The target was ferrous iron transport protein A from a Bacillota bacterium.

Target sequence: MNLLAAFPGKRYIVLKIKDAKVRQQANSLGIGEGEDVYCVARQKGGPVIIGSGGQLVAVGGEVARSIQIAPLRTKRK

Starting nanobody, numbered sequentially along the chain: QVQLQESGGGLVQPGGSLRLSCAASGSISSLRRMGWYRQPPGKQREWVATITRTDEIFYADSVKGRFAISRDNAKNTVYLQMNDLKPEDTAVYYCNARYWPPSSWGQGTQVTVSS

Backbone model:
């Protein structure tokens, strides 16, 4: 699935960011392949607001579609 | 801050196996996640595998089915079992540990797959 399909309140692991420029910019904000992110909010078609490393990051819809993710299991509670 | 030391790298023929270890200076049971990354010659560092605090495991597509990440909390060590090694697996392999922030990196261990 891609980041555009994320739901608020769920955690995800970033599997792949194909575009090297996007990947470099995201890495500087703590968003990278192998990193986990928390979806805070989204608007239809974007942007997607995610938490990573204690920061909130807004990701536009086109960029979010290029970021492949997998759901993480929710913690008990 | 946890200090990390990788070991187990070396020269191996294609189809061979290696097991990498990442020893941590402190408890790893509370870390948000640990993982392996690699930097091939002349290329940017790339993700290999992640294990979360709740033992969820993820792999990059290029290593799925060949590599296995595991950890031993009692030994404060994370492992990467690498099977069916290929020349494109040649890289310096780095261990990474993530608290919330900060993250820690090891110094790296060289893996070379060549006939």
């Amino acid at each position: 699935m891609n980041l555009l399909a994320a739901f608020p309140g769920k955690r995800y692991i970033v599997l792949k960011i194909k575009d090297a420029k996007v990947r470099q910019q995201a890495n500087s904000l703590g968003i990278g392949e192998g990193e986990d992110v928390y979806c805070v909010a989204r608007q239809k078609g974007g942007p997607v607001i995610i938490g990573s490393g204690g920061q909130l990051v807004a990701v536009g819809g086109e960029v979010a579609r290029s970021i492949q993710i997998a759901p993480l299991r929710t913690k008990r509670k | 801050q946890v200090q990390l030391q990788e070991s187990g790298g070396g020269l191996v023929q294609p189809g061979g196996s290696l097991r990498l270890s990442c020893a941590a200076s402190g408890s790893i049971s509370s870390l948000r996640r640990m993982g392996w990354y690699r930097q091939p010659p002349g290329k940017q560092r790339e993700w290999v595998a992640t294990i979360t605090r709740t033992d969820e495991i993820f792999y990059a597509d290029s290593v799925k089915g060949r590599f296995a990440i595991s950890r031993d909390n009692a030994k404060n060590t994370v492992y990467l079992q690498m099977n069916d090694l290929k020349p494109e697996d040649t890289a310096v392999y780095y261990c990474n540990a993530r608290y919330w922030p900060p993250s820690s990196w090891g110094q790296g261990t060289q893996v070379t797959v060549s006939s």

No experiment stands behind these structures or binding outcomes; all are computed predictions.

Introducing aspartate in place of the binder's Glu56 was predicted to leave binding intact. In CDR2, the glutamate had rested against target Leu72 and Arg73 and hydrogen-bonded to the Arg73 backbone. The shorter acid lost Leu72 but kept both interactions with Arg73, which apparently sufficed. The starting design remained the current lead.

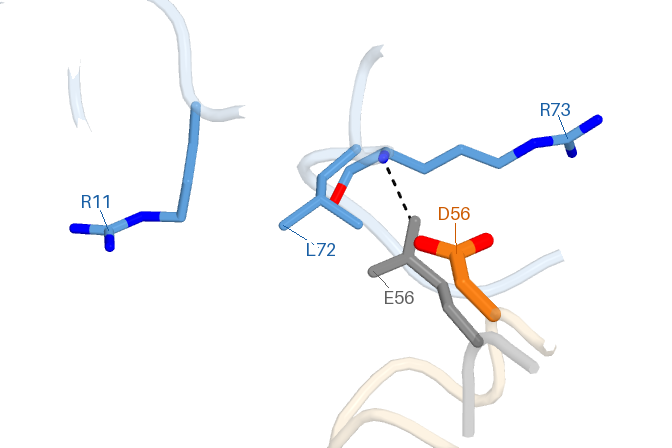
Aspartate in place of Glu56 near target Arg11, Leu72 and Arg73, with the old side chain gray, the new one orange and target residues blue. These views use one predicted model apiece and draw its polar contacts as dashes; the text goes by what most predictions agree on, which may be fewer bonds.

The candidate with leucine in place of Phe58 was predicted to bind far worse. This CDR2 ring had lain on a hydrophobic patch formed by target Ile13, Leu15, Ala70 and Leu72. Leucine yielded no reliable model of the complex, suggesting that hydrophobicity alone could not replace a broad, flat ring.

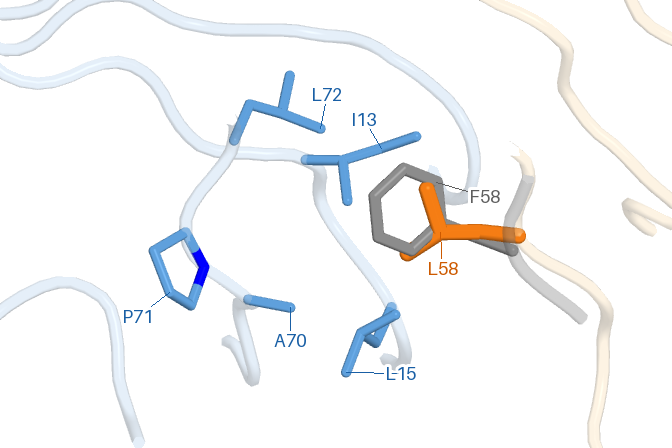
Leucine in place of Phe58, with target Ile13, Leu15, Ala70, Pro71 and Leu72.

Lysine in place of Glu56 greatly weakened the predicted interaction. The binder could no longer be placed with confidence. The swap reversed a charge beside target Arg73, so repulsion was a plausible cause.

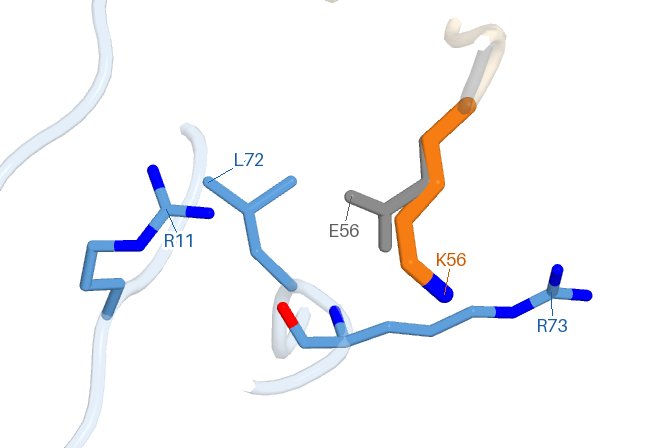
Lysine in place of Glu56, laid onto the earlier design's pose, with target Arg11, Leu72 and Arg73.

With valine in place of Phe58, the binder's modelled hold loosened. Of the target's hydrophobic patch, the small side chain reached only Ile13, and the binder shifted. Its Arg32 and Arg98 met target Glu35 and its Glu56 paired with target Arg11, while its Arg33 lost a salt bridge to target Asp36. The new contacts apparently did not make up for the ring.

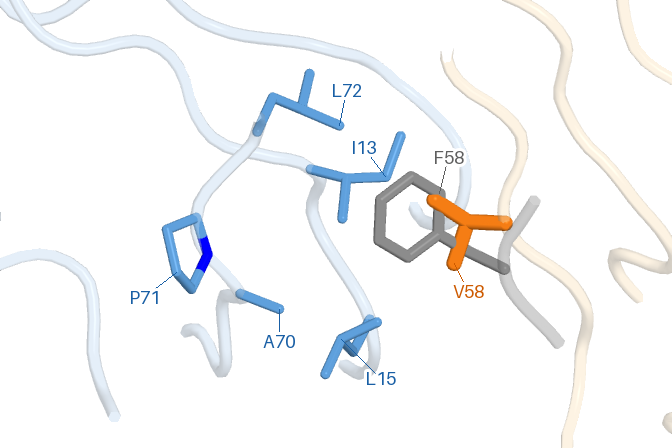
Valine in place of Phe58, with target Ile13, Leu15, Ala70, Pro71 and Leu72.

Relative to the current lead, leucine in place of Thr52 made the predicted interaction neither stronger nor weaker. This CDR2 position went from grazing target Leu72 to resting against it, and binder Glu56 gained a salt bridge to target Arg73. Binder Thr50 lost contact with target Ile13, possibly offsetting those gains. The swap was not kept.

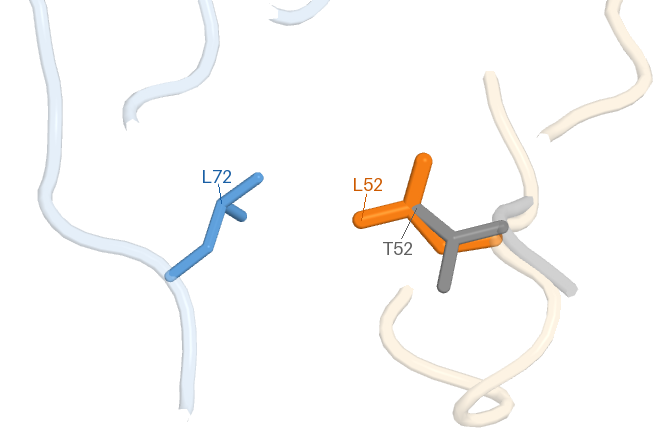
Leucine in place of Thr52, beside target Leu72.

Introducing lysine in place of Arg32 left computed binding about the same. The CDR1 salt bridge to target Asp36 survived, suggesting that either base could supply it. Close packing with Asp36 was lost, as were hydrogen bonds from binder Tyr37 and Thr50 to the backbone of target Glu33 and Gly34, respectively. The lead was unchanged.

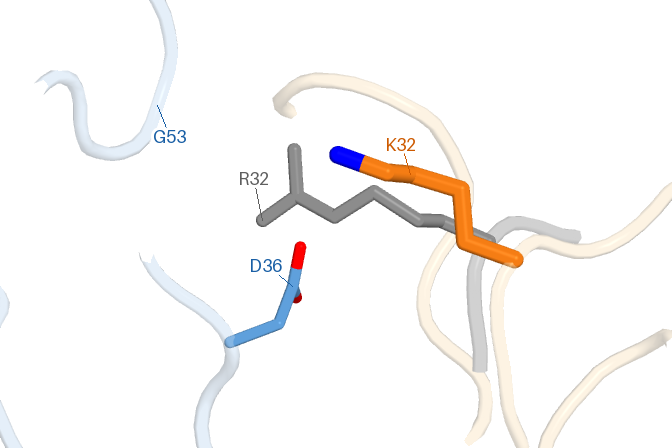
Lysine in place of Arg32, with target Asp36 and Gly53.

The candidate with tyrosine in place of Glu56 was expected to bind far worse. No dependable binding arrangement emerged. A bulky ring may have been hard to accommodate where glutamate had met target Leu72 and Arg73, at least with the neighboring binder residues unchanged.

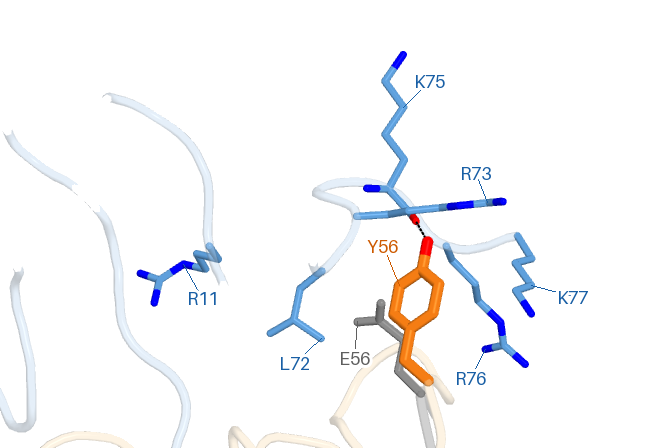
Tyrosine in place of Glu56, with target Arg11, Leu72, Arg73, Lys75, Arg76 and Lys77.

Leucine in place of Pro101 left the predicted interaction essentially alone. In CDR3, leucine settled against target Gly53, which proline had only brushed. Binder Thr54 gained contact with target Lys75, while Thr50 lost target Ile13. The exchange brought no evident benefit and was not carried forward.

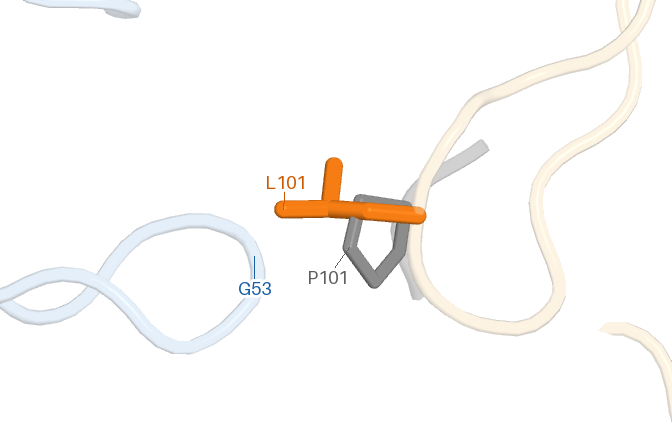
Leucine in place of Pro101, beside target Gly53.

With lysine in place of Arg33, isoleucine in place of Thr50, and tyrosine in place of both Thr52 and Glu56, the computed hold loosened. Lys33 kept the bonds to target Gly34 and Asp36 but lost Glu35. Ile50 touched Gly34 but gave up threonine's hydrogen bond to it and the contact with Ile13. Tyr52 reached Ile13 and Leu72 and hydrogen-bonded to Asp36, while Tyr56 lay against Leu72 and bonded to Arg73, so tyrosine could fit there in this setting. In the framework, Trp47 gained a hydrogen bond to the backbone of target Leu15, and Tyr37 lost its bond to Glu33. No single swap could be blamed.

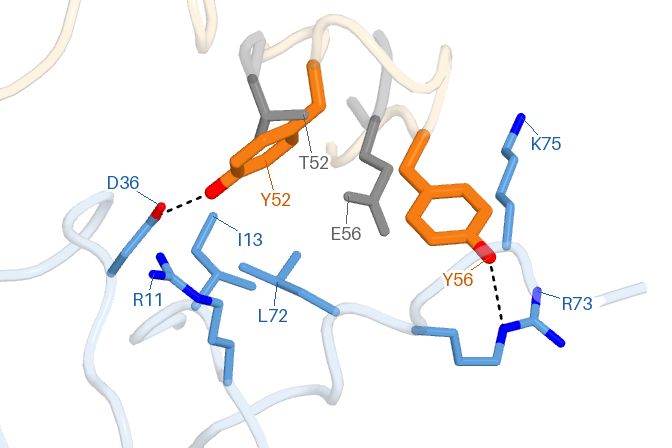
Tyrosines in place of Glu56 and Thr52, with target Arg11, Ile13, Asp36, Leu72, Arg73 and Lys75.

Compared with the current lead, tyrosine in place of Phe58 made the predicted interaction weaker. The ring still covered target Ile13, Leu15 and Leu72, though no longer Ala70. Its added hydroxyl gained no hydrogen bond and probably suited the nonpolar patch poorly.

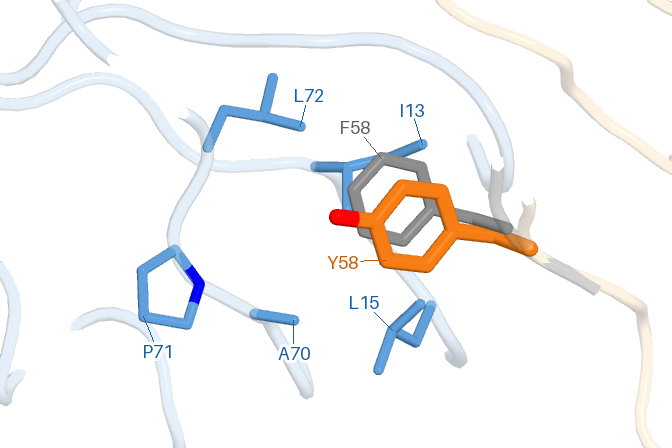
Tyrosine in place of Phe58, with target Ile13, Leu15, Ala70, Pro71 and Leu72.

Introducing glutamine in place of Phe58 sharply lowered predicted binding. The complex could not be modelled reliably, consistent with a flexible, polar amide being a poor substitute for a ring on the target's hydrophobic patch.

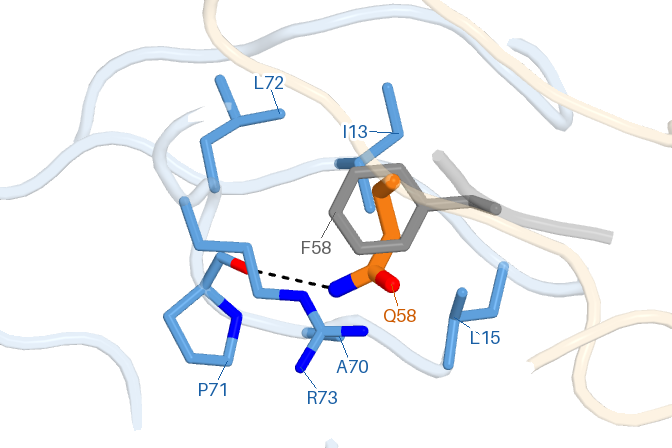
Glutamine in place of Phe58, with target Ile13, Leu15, Ala70, Pro71, Leu72 and Arg73.

The candidate with lysine in place of Arg33, proline in place of Thr50, serine in place of Arg53 and tryptophan in place of Phe58 was predicted to bind far worse. Its position on the target was uncertain. Proline could not reproduce threonine's hydrogen bond to target Gly34, and tryptophan may have crowded the patch, but the effects were inseparable.

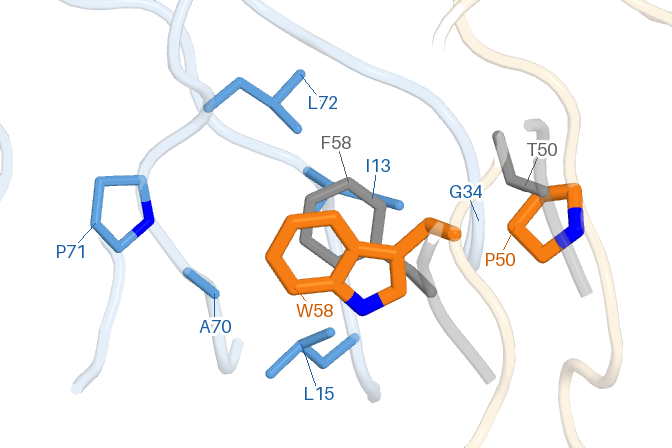
Tryptophan in place of Phe58 and proline in place of Thr50, with target Ile13, Leu15, Gly34, Ala70, Pro71 and Leu72.

Together, valine in place of both Thr52 and Glu56, leucine in place of Arg53 and tryptophan in place of Phe58 greatly weakened the modelled interaction. No trustworthy complex resulted. The set removed a positive charge near target Lys75, but it also altered positions 56 and 58, both already sensitive to single swaps.

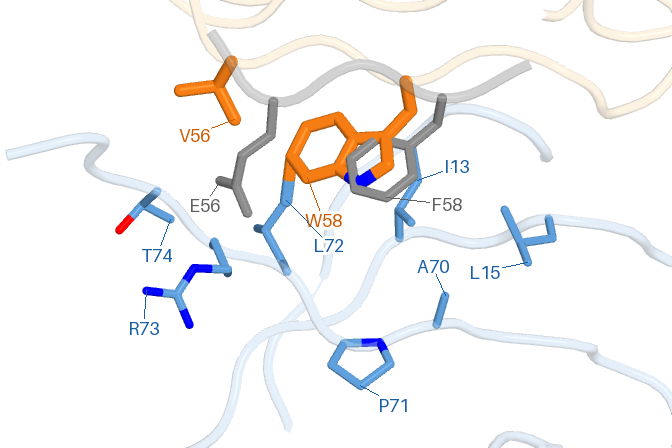
Tryptophan in place of Phe58 and valine in place of Glu56, with target Ile13, Leu15, Ala70, Pro71, Leu72, Arg73 and Thr74.

With threonine in place of Arg33, the predicted hold tightened. The CDR1 arginine had formed salt bridges with target Glu35 and Asp36 and a hydrogen bond to the Gly34 backbone. Threonine simply rested against Asp36, while Arg98 of CDR3 now lay against Glu35 and paired with its charge. The smaller residue may have made room for Arg98 at this acidic site. This candidate became the current lead.

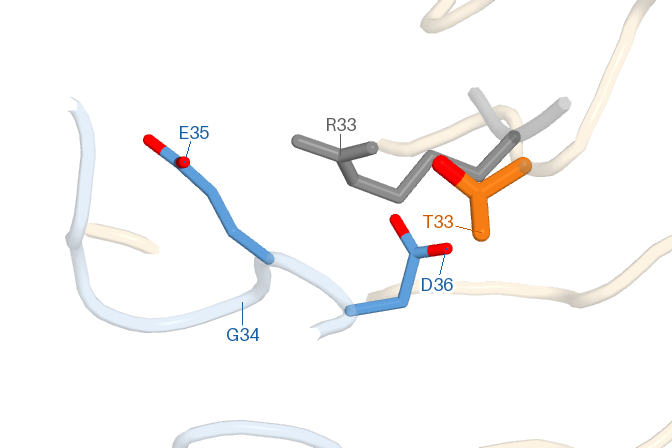
Threonine in place of Arg33, with target Gly34, Glu35 and Asp36.

Relative to this new lead, glutamine in place of Arg98 made the computed interaction far weaker. Glutamine still touched target Glu35 and hydrogen-bonded to the Asp36 backbone, but the salt bridge was gone. Binder Arg53 also came close to the like-charged target Lys75. With Arg33 already replaced, the acidic site appeared to need the charge of Arg98.

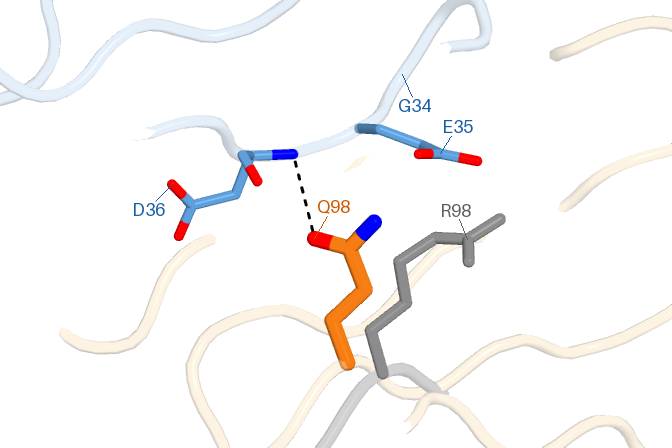
Glutamine in place of Arg98, with target Gly34, Glu35 and Asp36.

Introducing serine in place of Thr33, isoleucine in place of both Phe58 and Arg98, and phenylalanine in place of Pro101 lowered predicted binding severely. The binder had no well-defined placement. It had lost both the ring on the target's hydrophobic patch and the charge facing Glu35, and either loss might have been enough.

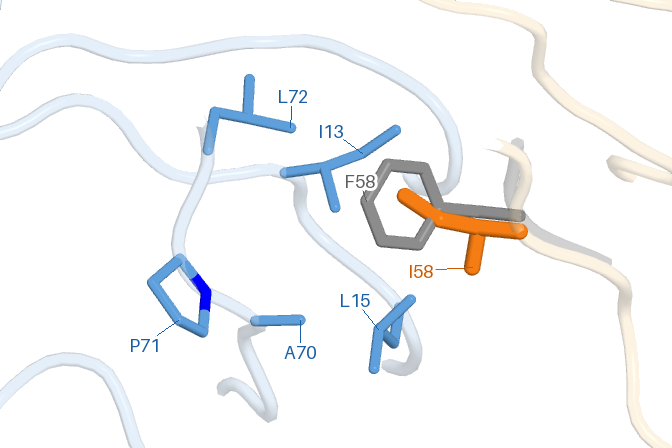
Isoleucine in place of Phe58, laid onto the earlier design's pose, with target Ile13, Leu15, Ala70, Pro71 and Leu72.

The candidate with serine in place of Arg32, isoleucine in place of Thr54, glycine in place of Glu56 and tryptophan in place of Phe58 was expected to bind far worse. No credible complex was obtained. The swaps removed the side chains that had engaged target Asp36 and Arg73 and enlarged the ring at 58, leaving the cause unresolved.

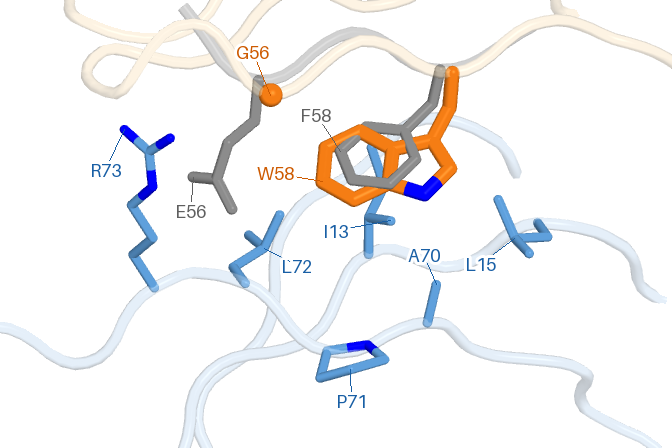
Tryptophan in place of Phe58 and glycine in place of Glu56, laid onto the earlier design's pose, with target Ile13, Leu15, Ala70, Pro71, Leu72 and Arg73.

Aspartate in place of Arg53 strengthened the predicted interaction. In the current lead, this CDR2 arginine had made no stable contact, whereas aspartate formed a salt bridge with target Arg11. An acid probably suited the basic surroundings, which included Lys75. Binder Arg32 also gained a backbone hydrogen bond to Arg11 and closer contact with Asp36, and Thr52 settled against target Leu72. This candidate took over as the lead, retaining Thr33.

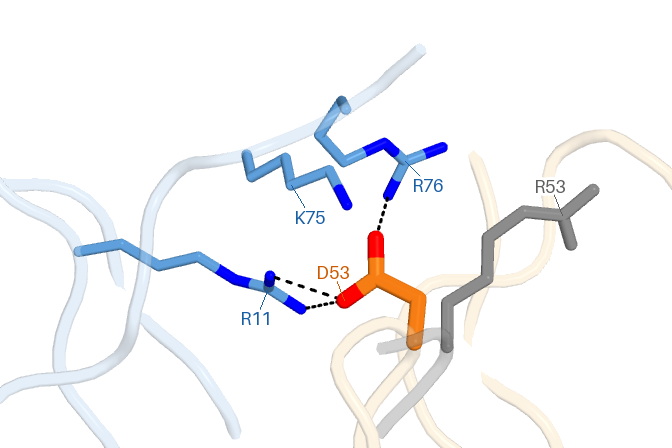
Aspartate in place of Arg53, with target Arg11, Lys75 and Arg76.

With serine in place of both Thr52 and Tyr99, glutamine in place of Glu56 and tyrosine in place of Trp100, the modelled hold tightened. Gln56 kept the contacts with target Leu72 and Arg73 and added a hydrogen bond to the Pro71 backbone, which an amide can donate and a carboxylate cannot. Ser52 only skimmed Leu72, and binder Arg32 lost its backbone bond to target Arg11. Positions 99 and 100 in CDR3 made no lasting target contact before or after. The new bond was a plausible contributor, but no swap was tested alone. The whole set was kept.

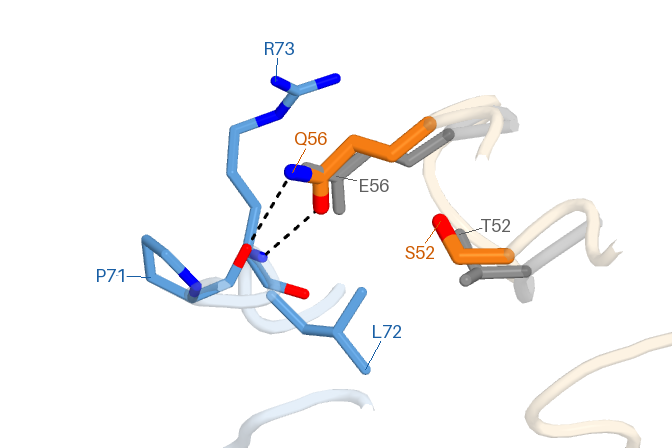
Glutamine in place of Glu56 and serine in place of Thr52, with target Pro71, Leu72 and Arg73.

That candidate was the best overall, with a confidently modelled interface and far better predicted binding than the start. It carried Thr33, Ser52, Asp53, Gln56, Ser99 and Tyr100.

Final sequence: QVQLQESGGGLVQPGGSLRLSCAASGSISSLRTMGWYRQPPGKQREWVATISDTDQIFYADSVKGRFAISRDNAKNTVYLQMNDLKPEDTAVYYCNARSYPPSSWGQGTQVTVSS

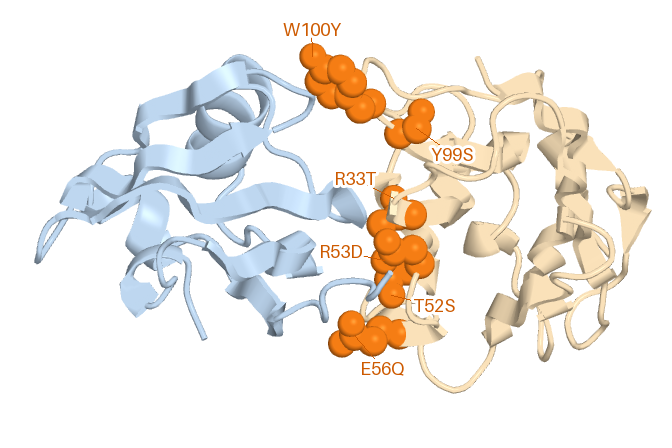
The final complex, with the target pale blue, the binder pale orange and side chains that differ from the start shown as orange spheres.

The predictions favored phenylalanine at binder position 58, covering target Ile13, Leu15 and Leu72. Target Glu35 and Asp36 were best served by arginine at 98 and a small threonine at 33, with a basic residue at 32 pairing with Asp36. The basic region around target Arg11 and Lys75 favored aspartate at 53. Position 56 suited glutamate, aspartate or, in the final combination, glutamine, each bonding to the backbone of target Arg73. Binder Tyr37, Trp47 and Thr50 supported the interface around target Ile13, Leu15, Glu33 and Gly34, while Thr54 met Arg73 and Lys75, and Asp61 paired with Lys16. Leucine at 52 or 101 added contact without predicted benefit. The predictions argued against replacing Phe58, putting lysine or tyrosine at 56, and removing the charge at 98 once Arg33 was gone.